Biochemist: The target is a DNA-binding MarR family transcriptional regulator from Burkholderiales.

Target sequence: MNPARSHDYEAGPARPDEERGPATANLKQLLLARNDWFAREIMNSVRLSSDFAFLTPAQSRLLALMAGKPMSMAELARRLAISRQAVHKTVAELARRGILELRDDPERGNSKLVFYTEAGRELNRAGARMIERVEERIAGQIGRKGLAQLKQLLSSDWD

Starting binder: SLSDYFSEELDKKLAEKGLTVEEADGEQLKDALKELAEDAVAEGESNKDIIEALKDMYIKKSGGDLVLAFALFGALKEVFSEEEIEEVFR

The predicted pose of the binder on its target:
């Protein structure tokens, strides 16, 4: 698959079946290409597990955002860019399944904190393990220090 | 593109049942994806092209969502051979 122009976005020494970052790609192009690569590797990781068939994508996304840590309903709504009503619905569904539970926020009397149950923590660990397999592939290419530095830089505040 | 077509058709099939991709569970998603794949086979698309386009749709539509990934693999295993699937995913 050779490029047709000097701007050929598809050219490069990347893997045959994957996007590569061209030598002159800007950051937006690199992030898109890496997100697509990560999504494909998630597909490969999922072949080894079937623990998530009962979830909806909305539920899965909310759980992934929490990443095992308690969060307020307001913060979830803000980060998911959805209404508080939609968050409440998704949390209620997961609570009925025994994955999440709600507790009053001791620092904000009108707010609820969302916690994992033990079953929820188990589900979170299974999902994290799938992601870790993909990250191990990255560490195999750029080293553990390289991966840690990449994650640190991406986690910084750009606002 | 076939990937864009599948994305639109998935939304339509789910909407017929009052669902969105975000609110369908993995089994409902699998059933819809299986139907899409079977329809494309019946229309004469090559198995490799169908699998590739569904993979591309998944990447673009979900950005790596585990539920949609599970549903897609489940659907593909019901329609195509393991060898055909492996050829595209490897």
């Amino acid at each position: 698959m050779n490029p047709a122009r000097s701007h050929d976005y598809e050219a490069g020494p990347a893997r045959p079946d994957e996007e590569r970052g061209p030598a002159t790609a800007n950051l937006k192009q690199l992030l898109l290409a890496r997100n697509d690569w990560f999504a494909r590797e998630i597909m490969n990781s999922v072949r080894l597990s079937s623990d998530f068939a009962f979830l909806t994508p909305a539920q899965s996304r909310l759980l992934a955002l929490m990443a095992g840590k308690p969060m307020s309903m307001a913060e979830l709504a803000r980060r998911l860019a959805i209404s508080r009503q939609a968050v409440h619905k998704t949390v209620a569904e997961l609570a009925r399944r025994g994955i999440l539970e709600l507790r009053d926020d001791p620092e904000r009397g009108n707010s609820k904190l969302v916690f994992y149950t033990e079953a929820g923590r188990e589900l979170n660990r299974a999902g994290a393990r799938m992601i870790e397999r993909v990250e191990e592939r990255i560490a195999g290419q750029i080293g553990r220090k390289g991966l840690a530095q990449l994650k640190q830089l991406l986690s910084s505040d750009w606002d | 593109s076939l990937s864009d077509y599948f994305s639109e058709e998935l939304d339509k099939k789910l909407a017929e049942k009052g669902l969105t991709v975000e609110e369908a569970d993995g089994e409902q998603l699998k059933d819809a994806l299986k139907e899409l794949a079977e329809d494309a086979v019946a229309e004469g698309e090559s198995n490799k092209d169908i699998i590739e386009a569904l993979k591309d749709m998944y990447i673009k539509k979900s950005g790596g969502d585990l539920v949609l990934a599970f549903a897609l693999f489940g659907a593909l295993k019901e329609v195509f051979s393991e060898e055909e699937i492996e050829e595209v995913f490897r």

Structural biologist: The structures are computed, so every effect on binding is a prediction rather than a measurement.

Biochemist: What does V21→E/Y58→V/F70→S do to the binder?

Structural biologist: It is predicted to weaken binding greatly. Originally, loop residue V21 grazes target P57, Y58 packs against target A39 and M43 and hydrogen-bonds to the A39 backbone, and F70 rests on target S50 and A53. The mutant cannot be placed reliably. Losing both aromatic rings may strip away important packing, though no mutation is isolated.

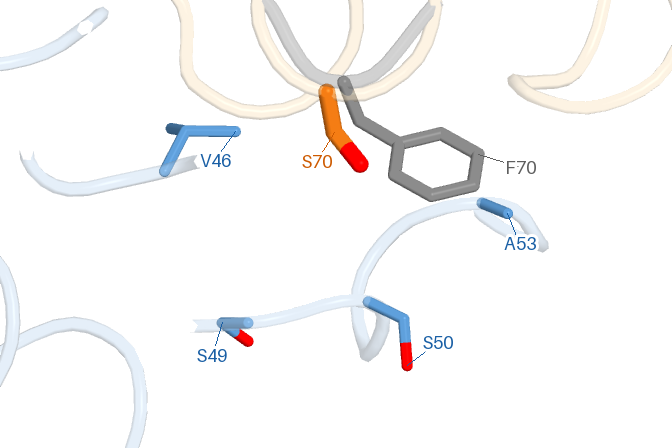
Binder F70→S is shown with target V46, S49, S50 and A53, the old side chain gray, the new orange and the target residues blue. Only one of the repeated predictions is pictured each time, with dashes for its possible hydrogen bonds; the text goes by what most predictions agree on, which may be fewer bonds.

Biochemist: What about E22→Q/A24→V, both in a loop?

Structural biologist: Predicted affinity is lower. Q22 keeps a backbone hydrogen bond with target A58, but loses the salt bridge to target R61 and the other bonds to T56 and A58. V24, like alanine, only skims target L55, T56 and P57. This pair alone cannot show which mutation matters.

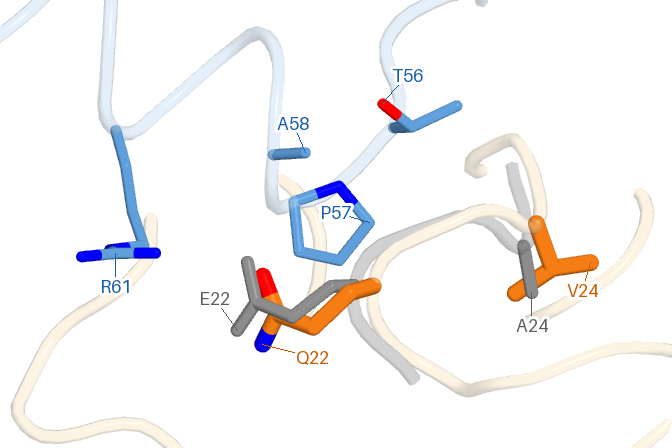
Binder E22→Q/A24→V is shown with target T56, P57, A58 and R61.

Biochemist: And G63→S?

Structural biologist: Predicted affinity is essentially unchanged. This loop glycine brushes target N35 and A39, and serine brushes only N35, suggesting a peripheral position. The starting design remains the reference, the best so far, on which each mutant is built.

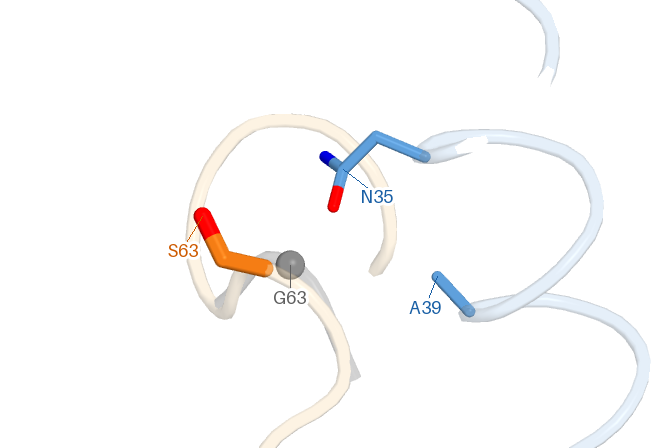
Binder G63→S appears beside target N35 and A39.

Biochemist: How does L29→M/Y58→F/L72→Q fare?

Structural biologist: Predicted affinity decreases. M29 loses leucine's packing against target P57. F58 still meets target M43, but lacks the hydroxyl that bonded to the target A39 backbone, and polar Q72 hardly reaches M43, where leucine packed. Binder I59 and V67 also lose their packing against target A39 and P57, respectively. Several losses may add up here.

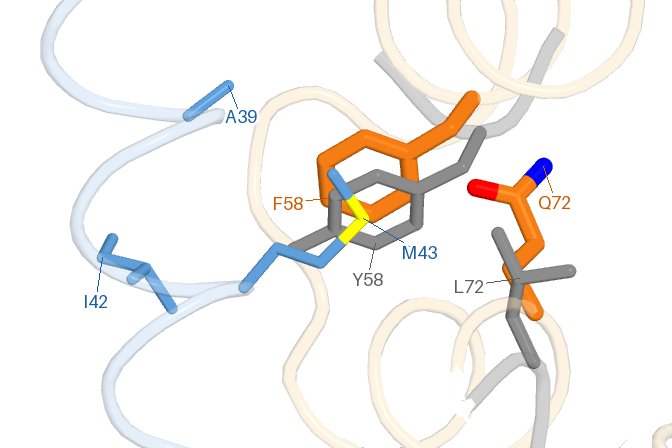
Binder Y58→F/L72→Q is drawn with target A39, I42 and M43.

Biochemist: What happens with L29→R/E86→R?

Structural biologist: Predicted affinity falls sharply, and no dependable complex emerges. In the reference, L29 lies against target P57 and E86 forms a salt bridge with target R47. The arginines would put charge on a nonpolar contact and turn attraction into repulsion; either could be responsible.

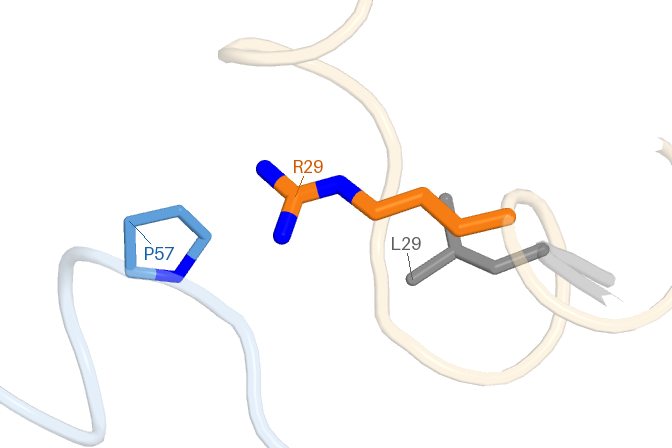
Binder L29→R is shown beside target P57.

Biochemist: And A69→Y, in helix 4?

Structural biologist: It is predicted to weaken binding severely. Alanine nestles against target M43 and V46, whereas the mutant has no convincing bound arrangement. A space that suits a methyl group probably cannot hold an aromatic ring.

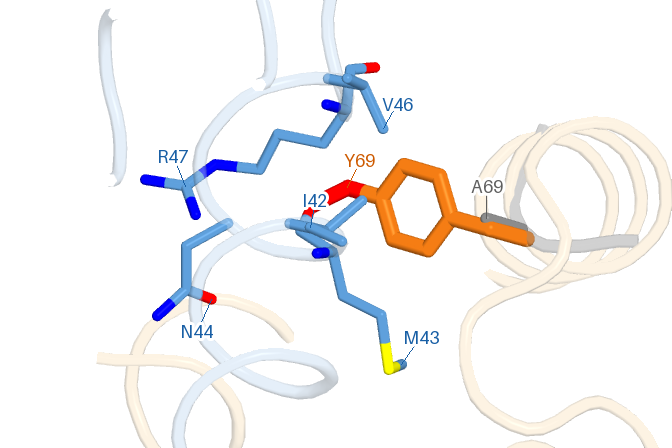
Binder A69→Y appears with target I42, M43, N44, V46 and R47.

Biochemist: What about V67→H, in the same helix?

Structural biologist: Predicted affinity is much lower. Valine fits against target L55, T56 and P57; with histidine, the binder's placement becomes uncertain. The larger, more polar ring presumably suits this patch poorly.

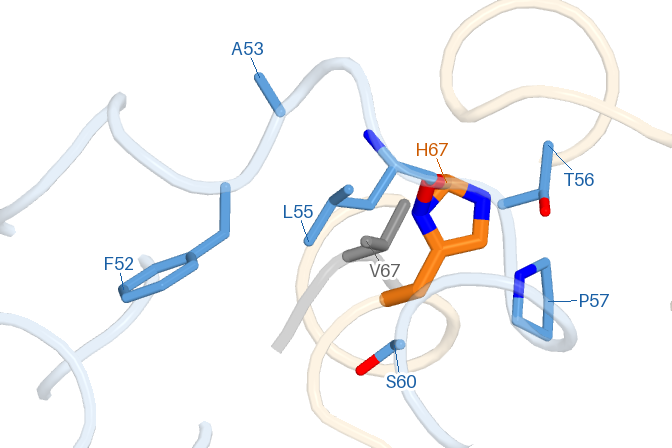
Binder V67→H is drawn with target residues including L55, T56, P57 and S60.

Biochemist: What does E22→Q do alone?

Structural biologist: Predicted affinity stays about the same, and the reference stands. Glutamine loses the salt bridge to target R61 but retains the hydrogen bonds to target T56 and A58. The charge therefore seems dispensable, and the earlier pair's decline probably involves A24→V, alone or in combination.

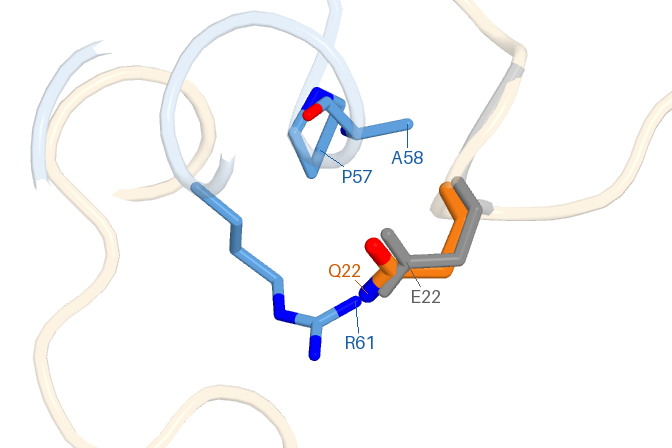
Binder E22→Q is shown with target P57, A58 and R61.

Biochemist: How about G26→V/D65→S/L66→M?

Structural biologist: Predicted affinity decreases steeply, leaving no trustworthy binding mode. In the reference, G26 in helix 2 makes backbone hydrogen bonds with target A53 and L55, loop residue D65 meets target P57 and bonds to S60, and L66 packs against target F52 and M130. Valine could obstruct the close backbone approach that glycine allows, but the other mutations may contribute.

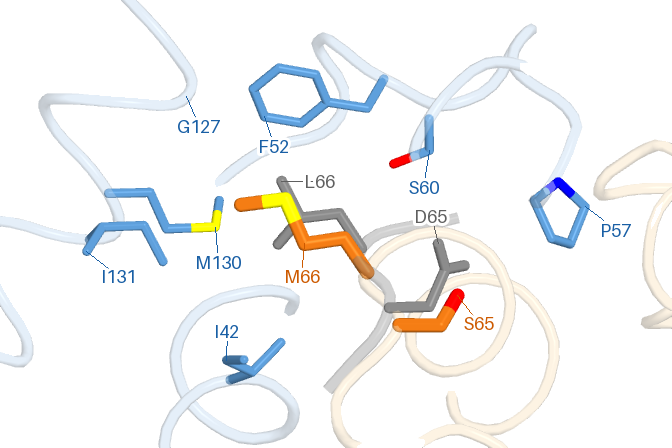
Binder D65→S/L66→M appears with target residues including F52, P57, S60 and M130.

Biochemist: And F73→Y, in helix 4?

Structural biologist: It is predicted to strengthen binding, and becomes the reference. Phenylalanine contacts target M43, V46 and R47; tyrosine keeps M43 and R47. Meanwhile, binder E82 gains a salt bridge with target R47, and binder E86 packs against that arginine. The benefit may come from better organization around R47, since the new hydroxyl shows no hydrogen bond to the target.

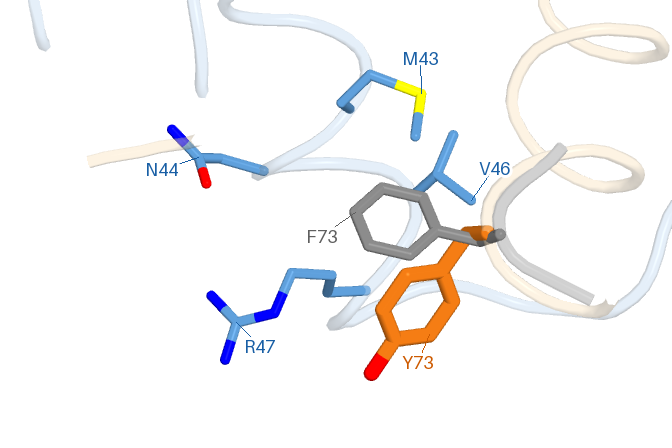
Binder F73→Y is drawn with target M43, N44, V46 and R47.

Biochemist: What does K55→L/D65→N do?

Structural biologist: Predicted affinity increases. Binder K55, in helix 3, has no stable contact in the reference and lies near the like-charged target R40 in the starting design. Leucine packs against R40, plausibly along its hydrocarbon stem. N65 keeps aspartate's contact with target P57 and adds a hydrogen bond to its backbone. The backbone of binder V88 also bonds to R40, although E86 loses its packing against target R47. Either mutation could supply the gain, and both carry forward.

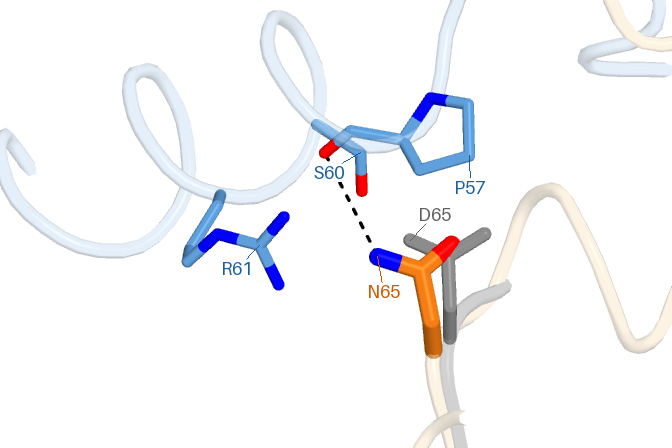
Binder D65→N is shown with target P57, S60 and R61.

Biochemist: How does E23→Q/L29→M/L55→F compare?

Structural biologist: Predicted affinity is far lower. Q23 loses the loop's salt bridge to target K89, M29 only grazes target P57 where leucine packed, and binder E82 loses its bridge to target R47. F55 extends leucine's contact with target R40 to A39 and M43, so broader packing at one position does not guarantee a better design.

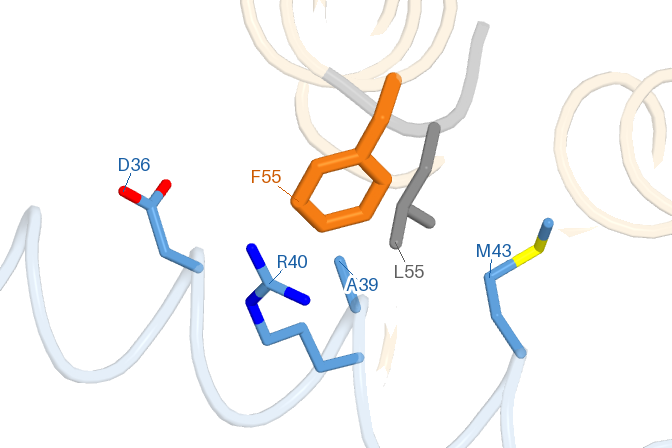
Binder L55→F appears with target D36, A39, R40 and M43.

Biochemist: And L55→Y/I59→D/F89→L?

Structural biologist: This mutant is predicted to weaken binding substantially. Y55 trades target R40 for M43. D59 replaces isoleucine's packing against target D36 and A39 with a negative charge near D36, probably a repulsive pairing. In helix 5, L89 only brushes target M43, where phenylalanine packed, and binder E82 again loses its bridge to target R47. These effects cannot be separated.

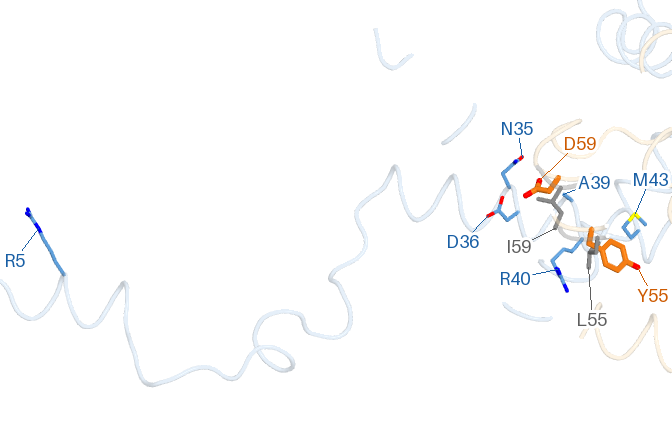
Binder L55→Y/I59→D is drawn with target residues including D36, A39, R40 and M43.

Biochemist: What about D4→E/Y73→M/R90→F?

Structural biologist: Predicted affinity is higher, making this the reference. Terminal R90 sits near the like-charged target R137, whereas F90 packs against target N44 and R47. M73 contacts target M43 and R47, while tyrosine in the preceding reference packs only against R47. Binder I59 also gains contact with target R40. Position 4, in helix 1, makes no lasting contact either way, so added packing and reduced repulsion are the likelier explanations, though neither is isolated.

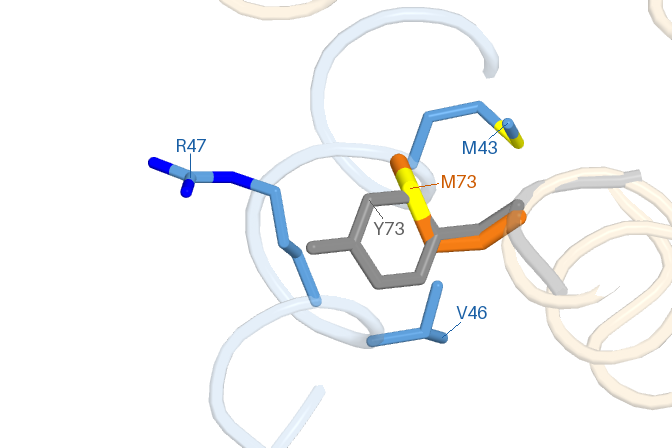
Binder Y73→M is shown with target M43, V46 and R47.

Biochemist: What happens with D25→T/N47→P?

Structural biologist: Predicted affinity is about level, so neither mutation is kept. In the loop, T25 packs against target F54, which aspartate only skims, but binder F70 loses contact with target S49 and M130, perhaps offsetting that gain. Binder position 47, in helix 3, has no consistent target contact before or after.

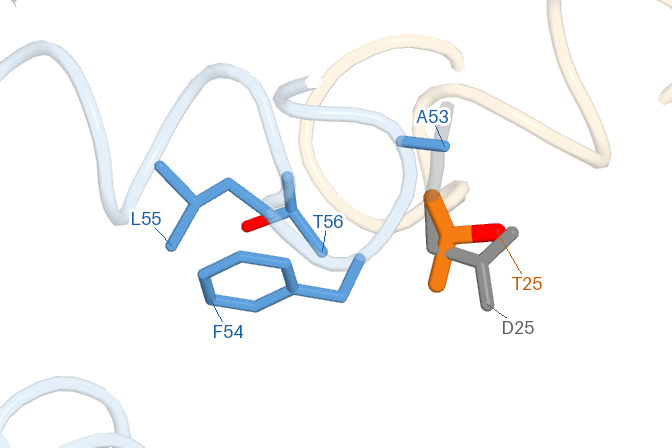
Binder D25→T appears with target A53, F54, L55 and T56.

Biochemist: Which design is best overall?

Structural biologist: The one carrying D4→E/K55→L/D65→N/F73→M/R90→F, whose predicted affinity is much higher than the starting design's.

Final binder: SLSEYFSEELDKKLAEKGLTVEEADGEQLKDALKELAEDAVAEGESNKDIIEALLDMYIKKSGGNLVLAFALMGALKEVFSEEEIEEVFF

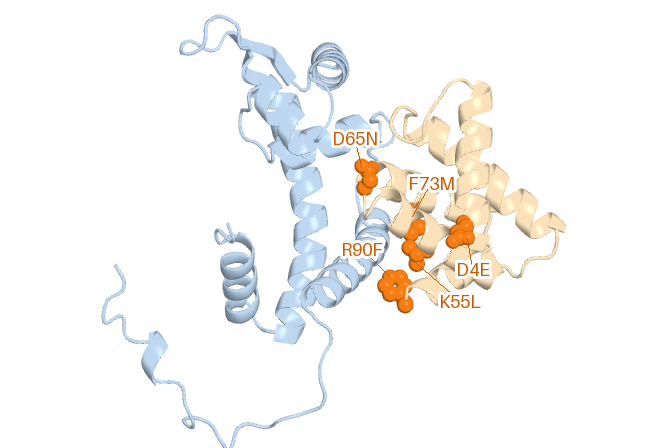
The final complex shows the target in pale blue and the binder in pale orange, with side chains that differ from the start as orange spheres.

Biochemist: What does this target want from a binder?

Structural biologist: The predictions favor nonpolar packing along the target helix bearing A39, R40, M43, V46 and R47. The binder supplies aliphatic L55, I59 and L72, small A69, flexible M73 and aromatic Y58, F89 and F90, with Y58 also donating a hydrogen bond. Its acidic E82 and E86 pair with target R47.

Along the target stretch from S49 to A58, they favor an aromatic binder F70, compact V67 and leucine at 29, with hydrogen bonds to the target backbone from E22, G26 and N65. Glutamine also serves at binder position 22, while acidic E23 pairs with target K89. Many of these preferences rest on combined mutations and remain tentative.

The clearest things to avoid are a bulky residue at binder position 69 and a large polar ring at 67. The combined mutants also argue against shrinking binder Y58 and F70, crowding G26, or placing like charges beside target D36 and R47.